# Antibody Fv mutants against the ATP synthase F1 epsilon subunit

## The starting interface

The starting design was an antibody Fv modelled against the epsilon subunit of ATP synthase F1 from the Patescibacteria group. All structures and outcomes here were computed rather than measured, so every effect on binding is a prediction.

Target: MQINIVKVHGILWSGEADSVTVPAVEGELTVLPHHVPLVTALNHGRLVVKKDSKEIFTHDVDGGVLEVTEKSVTMLL

Starting design: VH: QVQLVQSGAEVRKPGASVKVSCKASGDSLSRYSISWVRQAPGQGLEWMGGILSLFGLINYAQAFQGRVTITANESTSTAYMELSSLRSEDTAIYYCARNQDNELSFLYWGAGTLVTVSS VL: DIQMTQSPSTLSASIGDRVTITCRASEGIYNDLAWYQQKPGKAPKLLIYKASELQSGAPSRFSGSGSGTDFTLTISSLQPDDFATYYCQQYKGDALTFGGGTKLEIK

Co-folded model of the target and the binder:
């Protein structure tokens, strides 16, 4: 699953991962491979990217947008 | 080794526009943000805006909204900054700057382009 | 936009001194802060990123500390090459902003 974590002024993290957990406005959301397409706003909280049961990237989020597509999961923070 | 090569010095009259170029060598432009930072004589650094072309993201500093246009040509690895309605206080050195892999601070800087606005 | 207040604006010091420059953000920026060194006629040079990470090739006498709103650049033993202007810059916000600068002069 391709993950892109971006800000308007650069890519924070990009790569292959097994899951990403985000603080969505409706509550904590974990995106797995083959998740249905979705767009949602992000709250304040912690973003966690996992691969092989390990946290490979974490970031404190202060808002943003999650976009899940057939090809990738993109977060604009 | 990444190098940012900027176009040469420009002289303009008030009310005109200027377009400065910044050519990146070494790496593809699209995966990195290119920002424009200016410095008036004897003054500090001022961020004007930036572009992350892979994701179609463009952002401008509030002070320049409506006067600055930032674009990129990926096939030539060149970013552009156009500033319109020039005033004498726009006289400055204009730098382009680029971030690095997985880090948003500006590691790479152009040498600067002097823009002089005089009547 | 997040305002960066940098102090002092000018600092006089002697070779061998410990120098401290401070920067304060108008709101929390986590550790999304960089320090740049600029010499006359030259582009800025990255010294510190993520508040405390020393950029490759920067001298080890430079260190950064702080998080949230209050940040410090420290030069442990000032060298002749360190007389320059220093800028902090936040990159948490959508708009990037610099501190006003600190000109470090020989005493």

Numbering is sequential along each chain. Binder residues are marked VH or VL, and unmarked residues belong to the target.

The Fv sat over the target's Val8–His9 loop and the strands on either side. VH Ser33 and VL Gly93 hydrogen-bonded to His9, and VL Leu96 packed against it. VH Leu52, Phe55 and Leu57 formed a hydrophobic patch over Val6, Val8, Gly10 and Ile11, while VH Leu104 lay against Lys7, His9, Gly10 and Leu12. To one side, the backbone of VL Tyr91 and VL Lys92 bonded to Lys7, and VL Tyr30 and VL Lys92 reached Asp62.

## The heavy-chain loops around Ile11

The first mutant, VH Asp101→Tyr, replaced a CDR-H3 residue that had no stable contact with the target. The mutation was predicted to leave binding essentially as it was, and was not kept. The tyrosine packed against Ser14 and hydrogen-bonded to its backbone, but this contact at the margin of the site apparently added little.

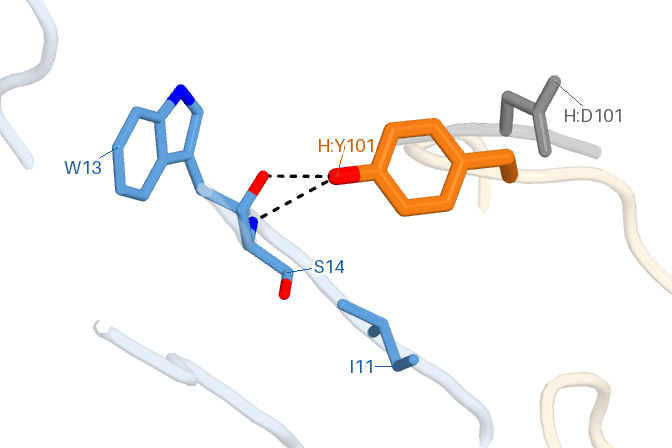
VH Asp101→Tyr beside target Ile11, Trp13 and Ser14, with the old side chain in gray, the new one in orange and target residues in blue. Only one of the repeated predictions is pictured each time, with dashes for its possible hydrogen bonds; some don't hold up in repeat predictions, and the text doesn't count them.

VH Leu52→Asn + VH Leu57→Tyr + VH Asn102→Tyr changed two CDR-H2 leucines, one resting on Gly10 and Ile11 and the other on Val8, along with a CDR-H3 asparagine that grazed Ile11 through Ser14. With these mutations, the binder likely ranked far below the starting design. The complex could not be modelled reliably. A polar amide in the hydrophobic patch and two bulky rings were all plausible causes, and their effects could not be separated.

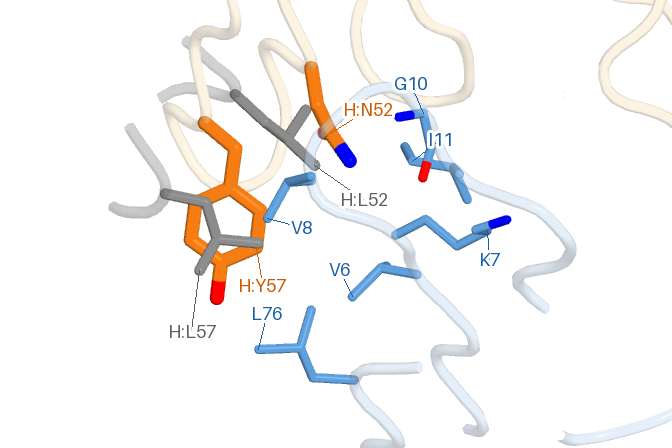
VH Leu52→Asn and VH Leu57→Tyr near target Val6, Val8, Gly10 and Ile11.

In VH Arg31→Phe + VL Leu96→Ile, the original CDR-H1 arginine had packed on Ile11 and the CDR-L3 leucine on His9. In silico, this mutant's affinity declined relative to the starting design. Its placement on the target was uncertain. Both new residues were hydrophobic, so shape may have been the problem: a rigid ring replaced a flexible chain, and a branch moved closer to the backbone.

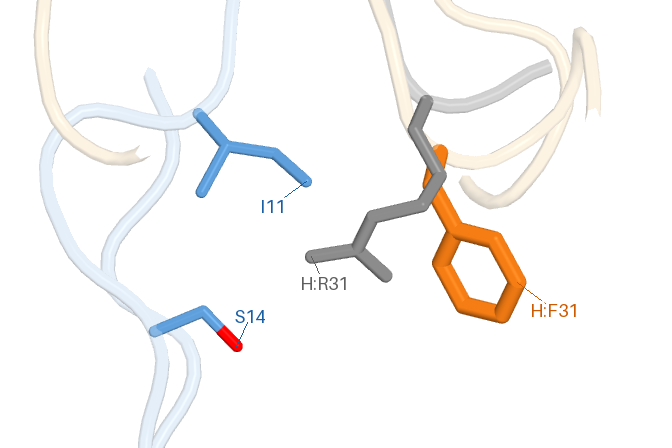
VH Arg31→Phe with target Ile11 and Ser14.

## The His9 pocket and the light-chain edge

VH Ser33→Arg + VL Tyr30→His + VL Leu96→Phe altered both sides of His9, where the serine bonded to the backbone and the leucine packed. It also replaced the CDR-L1 tyrosine that hydrogen-bonded to His44 and lay against Asp60 and Asp62. Together, the mutations were predicted to weaken binding greatly. No dependable binding mode emerged. Two larger side chains may have crowded His9, although the shorter ring at VL position 30 could also have contributed.

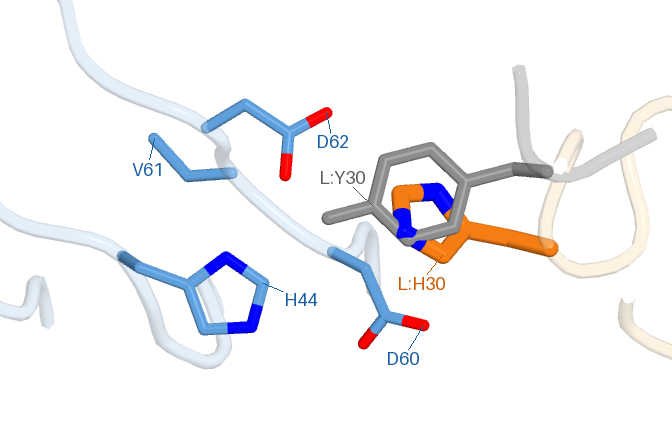
VL Tyr30→His near target His44, Asp60 and Asp62.

VL Tyr91→His + VL Gly93→Ala changed two CDR-L3 residues whose backbones bonded to Lys7 and His9, respectively. This mutant likely ranked alongside the starting design, which stayed in place. Both bonds survived, and the backbone of VL His91 added one to His9. Contacts made through the main chain probably depended little on these particular side chains.

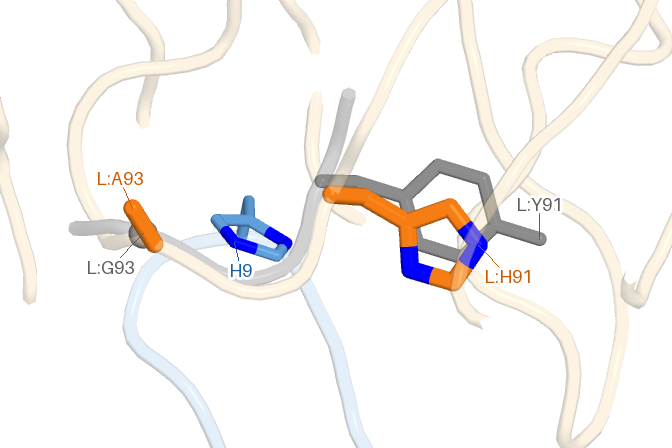
VL Tyr91→His and VL Gly93→Ala beside target His9.

VH Ser33→Asp changed only the CDR-H1 serine that packed on His9 and bonded to its backbone. Computed affinity fell below that of the starting design. The model did not settle on a clear pose. Aspartate is larger than serine and costly to shield from water, and either property could have been unfavorable so close to the target loop.

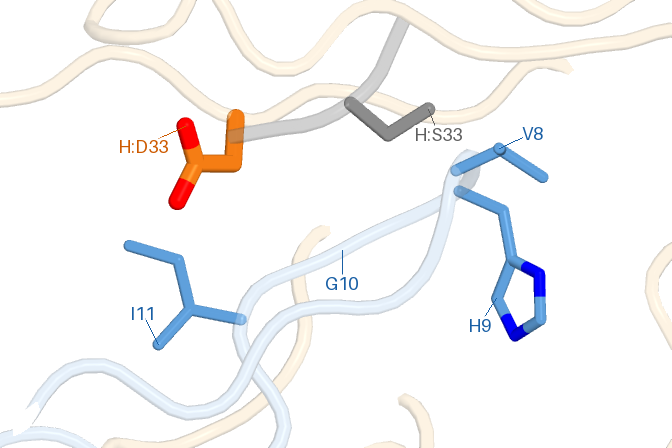
VH Ser33→Asp near target Val8, His9, Gly10 and Ile11.

## The Gly10–Ser14 strand and its surroundings

VH Asp101→Tyr + VH Asn102→Gly replaced the aspartate that lacked a stable contact and the neighboring asparagine that only brushed the strand. The pair was predicted to strengthen binding, and the mutant became the best design so far. VH Gly102 formed a backbone-to-backbone hydrogen bond with Ile11, while VH Tyr101 packed on Ile11 and Trp13 and bonded to the Ser14 backbone. Because the tyrosine alone had been neutral, the glycine probably let the loop approach the strand and seat the ring. The glycine was not tested by itself.

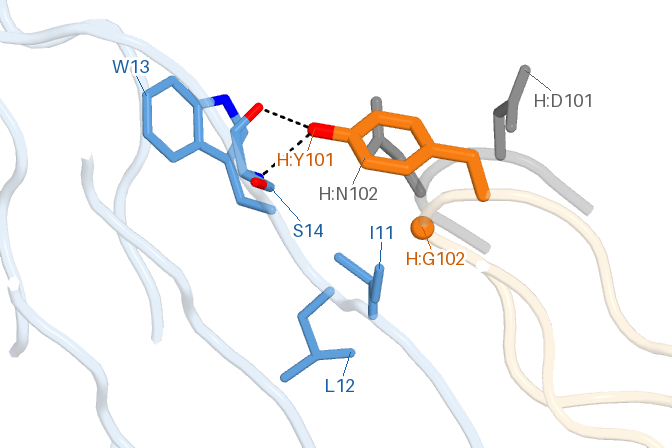
VH Asp101→Tyr and VH Asn102→Gly along target Ile11, Leu12, Trp13 and Ser14.

VH Arg31→Ser + VH Asn99→Gln + VL Asp32→Glu shortened the residue packed on Ile11 and lengthened two others. The asparagine had lightly touched His9, Gly10 and Ile11, and the aspartate had made no lasting contact. With these mutations, the binder likely ranked below the best design so far. VL Glu32 gained a salt bridge with Lys7 and VH Leu52 picked up packing on Ile11, but VH Ser31 scarcely reached Ile11 and VH Gln99 remained marginal. The lost arginine packing may have outweighed the gains, though no mutant isolated it.

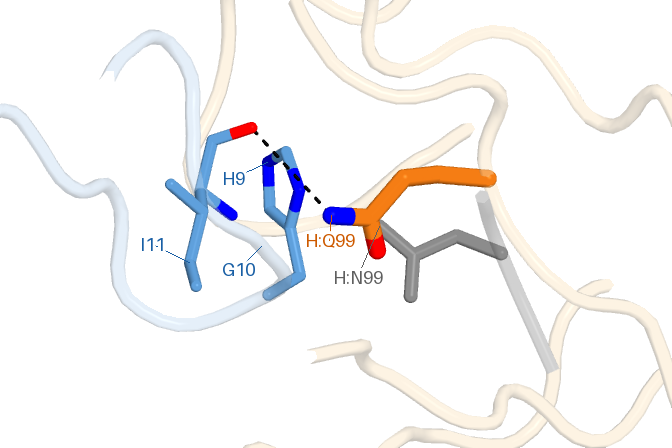
VH Asn99→Gln beside target His9, Gly10 and Ile11.

VH Gly102→Ser added a side chain to the residue whose backbone paired with Ile11. In silico, affinity declined relative to the best design so far. The serine kept that bond and added another to the Leu12 backbone, so the contacts did not explain the loss. The loop may have favored a conformation that glycine adopts more easily.

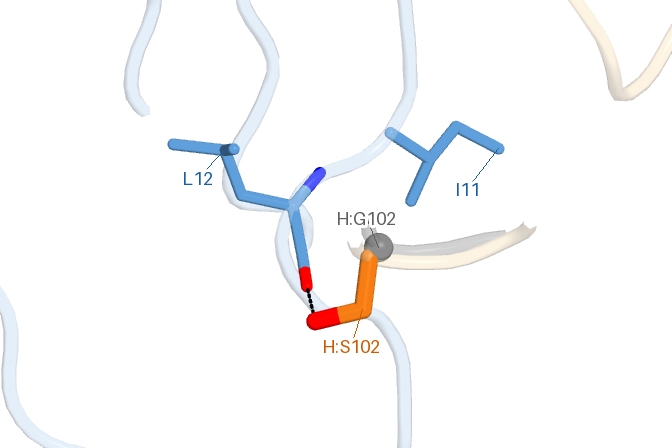
VH Gly102→Ser against target Ile11 and Leu12.

## CDR-H1 and CDR-L1 around the target loop

VH Ser35→Arg lengthened a CDR-H1 residue that had no consistent contact with the target. The mutation was predicted to strengthen binding and was carried forward. The arginine hydrogen-bonded to the His9 backbone, suggesting that a long hydrogen-bond donor could span a gap that serine could not.

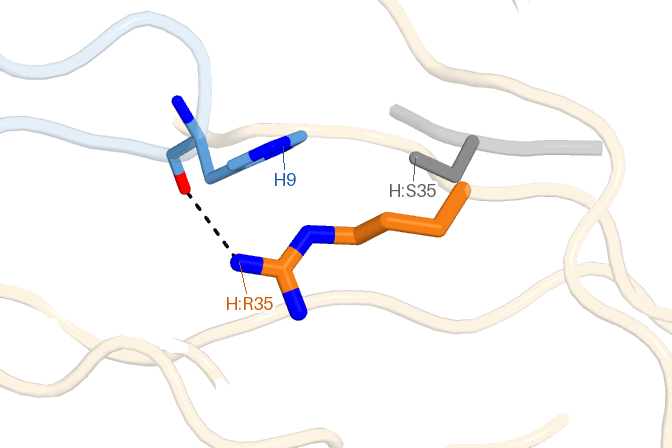
VH Ser35→Arg with target His9.

VH Ser33→Ile was made on this new background, in which the serine still packed on His9 but no longer bonded to it. The mutant likely ranked far below the best design so far. No reliable pose was obtained. Since both charged aspartate and nonpolar isoleucine had fared poorly here, limited room was the simplest shared explanation.

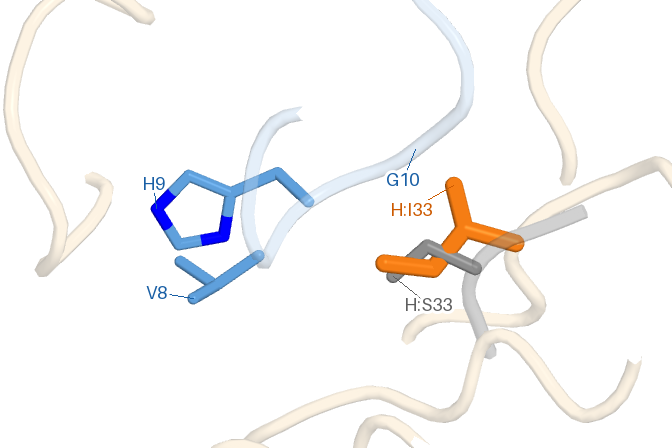
VH Ser33→Ile near target Val8, His9 and Gly10.

VH Ser33→Ala + VH Arg35→Lys + VL Gly93→Ser changed three residues around His9. The serine had packed against it, the arginine had bonded to its backbone, and the glycine by then made only glancing contact. Modelled affinity improved over the best design so far, and all three mutations were kept.

VH Ala33 retained the packing, VH Lys35 both bonded to and packed on His9, and VL Ser93 remained peripheral. Elsewhere, VH Phe55 gained contact with Thr74 and VL Tyr30 with Asp62. Slimmer side chains at VH positions 33 and 35 may have let His9 settle more closely, but the gain could be assigned only to the combination.

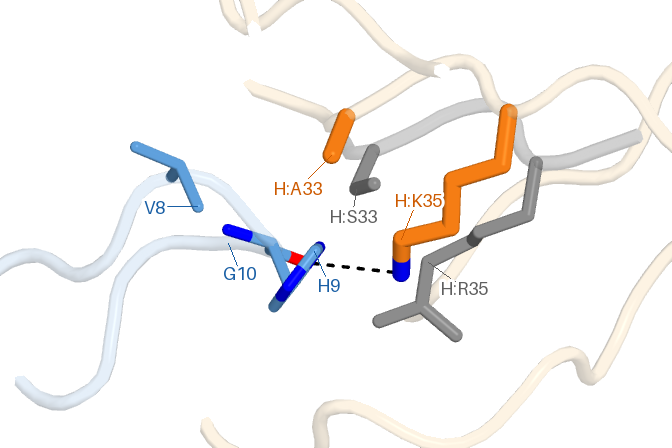
VH Ser33→Ala and VH Arg35→Lys beside target Val8, His9 and Gly10.

VL Asn31→Asp placed a negative charge at a CDR-L1 position with no stable target contact. It was predicted to leave binding about the same and was not adopted. The aspartate made no stable contact either, consistent with a position outside the interface.

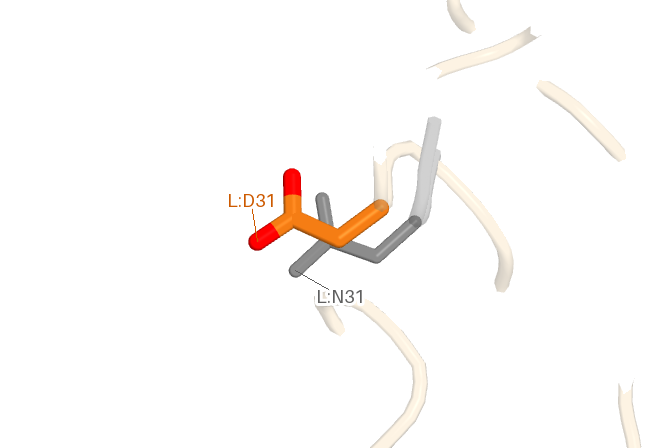
VL Asn31→Asp, with no target residue close enough to be drawn.

## Side-chain packing from Val8 to Trp13

VH Leu52→His + VH Leu57→Ser + VL Tyr91→Phe replaced the leucine on Gly10, the leucine now spanning Val8 and Leu76, and a tyrosine in slight contact with Lys7. With these mutations, the binder likely ranked far below the best design so far. The binding mode could not be predicted with confidence. VL position 91 had tolerated histidine earlier, so polar residues in the CDR-H2 hydrophobic patch were the more likely cause.

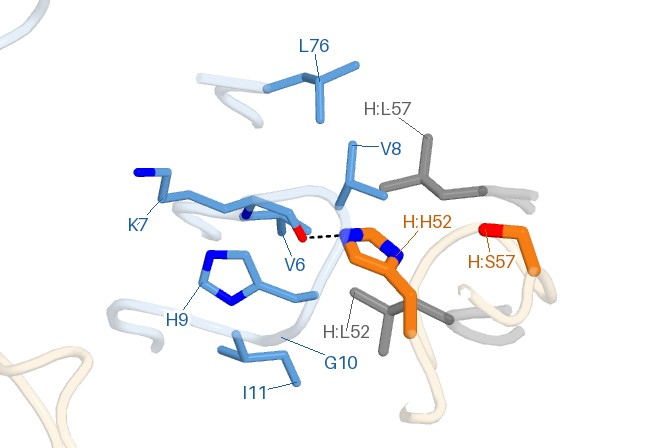
VH Leu52→His and VH Leu57→Ser near target Val8, Gly10, Ile11 and Leu76.

VH Leu57→Ala + VH Tyr101→Leu trimmed the leucine that covered Val8 and Leu76 and the tyrosine that engaged Ile11, Trp13 and Ser14. In silico, affinity dropped far below that of the best design so far. VH Ala57 reached only Val8, and VH Leu101 only Ile11. Both were still nonpolar, which suggested that reach and the tyrosine's hydrogen bond mattered, although the share of each mutation was unknown.

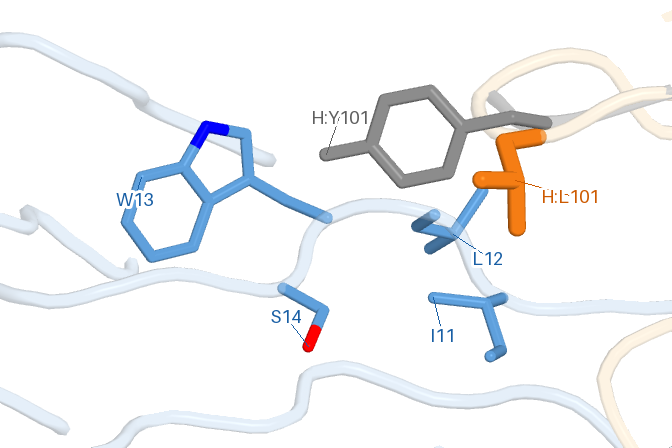
VH Tyr101→Leu beside target Ile11, Trp13 and Ser14.

VH Ala33→Tyr put an aromatic ring in place of the methyl group packed on His9. The mutation was predicted to weaken binding sharply. The tyrosine packed on Val8 and His9, VH Leu52 gained contact with Ile11, and VL Tyr91 and VL Asp94 formed new hydrogen bonds to His9. However, VH Lys35 and the framework residue VH Trp47 both lost contact with His9. The ring appeared to displace the histidine from its pocket, and the new contacts did not compensate.

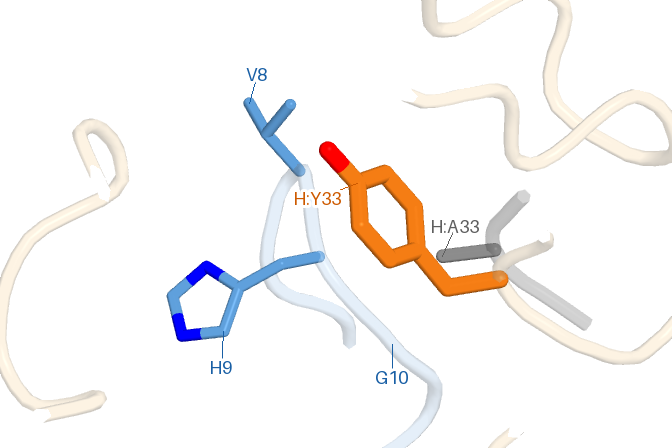
VH Ala33→Tyr against target Val8, His9 and Gly10.

## What the target favors

The best design overall carried VH Ser33→Ala + VH Ser35→Lys + VH Asp101→Tyr + VH Asn102→Gly + VL Gly93→Ser. Its predicted binding was far better than that of the starting design, and its interface was modelled with confidence.

Final design: VH: QVQLVQSGAEVRKPGASVKVSCKASGDSLSRYAIKWVRQAPGQGLEWMGGILSLFGLINYAQAFQGRVTITANESTSTAYMELSSLRSEDTAIYYCARNQYGELSFLYWGAGTLVTVSS VL: DIQMTQSPSTLSASIGDRVTITCRASEGIYNDLAWYQQKPGKAPKLLIYKASELQSGAPSRFSGSGSGTDFTLTISSLQPDDFATYYCQQYKSDALTFGGGTKLEIK

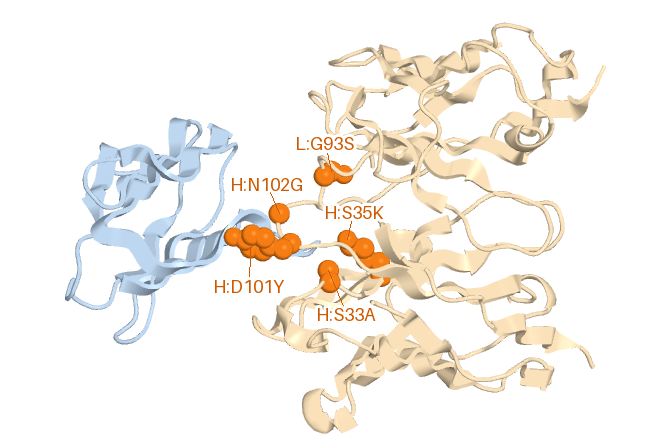
The whole final complex, with the target in pale blue, the binder in pale orange and the side chains that differ from the start as orange spheres.

The predictions favored a close-fitting pocket for His9. This called for alanine or serine at VH position 33 and a long donor, lysine or arginine, at VH position 35 to reach the His9 backbone. VH Trp47, VH Leu104 and VL Leu96 completed the lining.

Along the adjoining strand, they favored glycine at VH position 102 for backbone pairing with Ile11, together with tyrosine at VH position 101 to cover Ile11 and Trp13 and bond to Ser14. They also favored keeping VH Arg31 on Ile11 and the hydrophobic VH Leu52, Phe55 and Leu57 over Val6, Val8, Gly10 and Leu76, although that evidence came from combined mutants and VH Phe55 was never varied. VL positions 31, 91 and 93 appeared more tolerant.

The changes to avoid, on these predictions, were anything larger than serine at VH position 33, even a small side chain at VH position 102, and polar or shortened replacements for the CDR-H2 leucines. An added hydrogen bond or salt bridge was no guarantee of better predicted binding, particularly when existing packing on His9 or Ile11 was lost.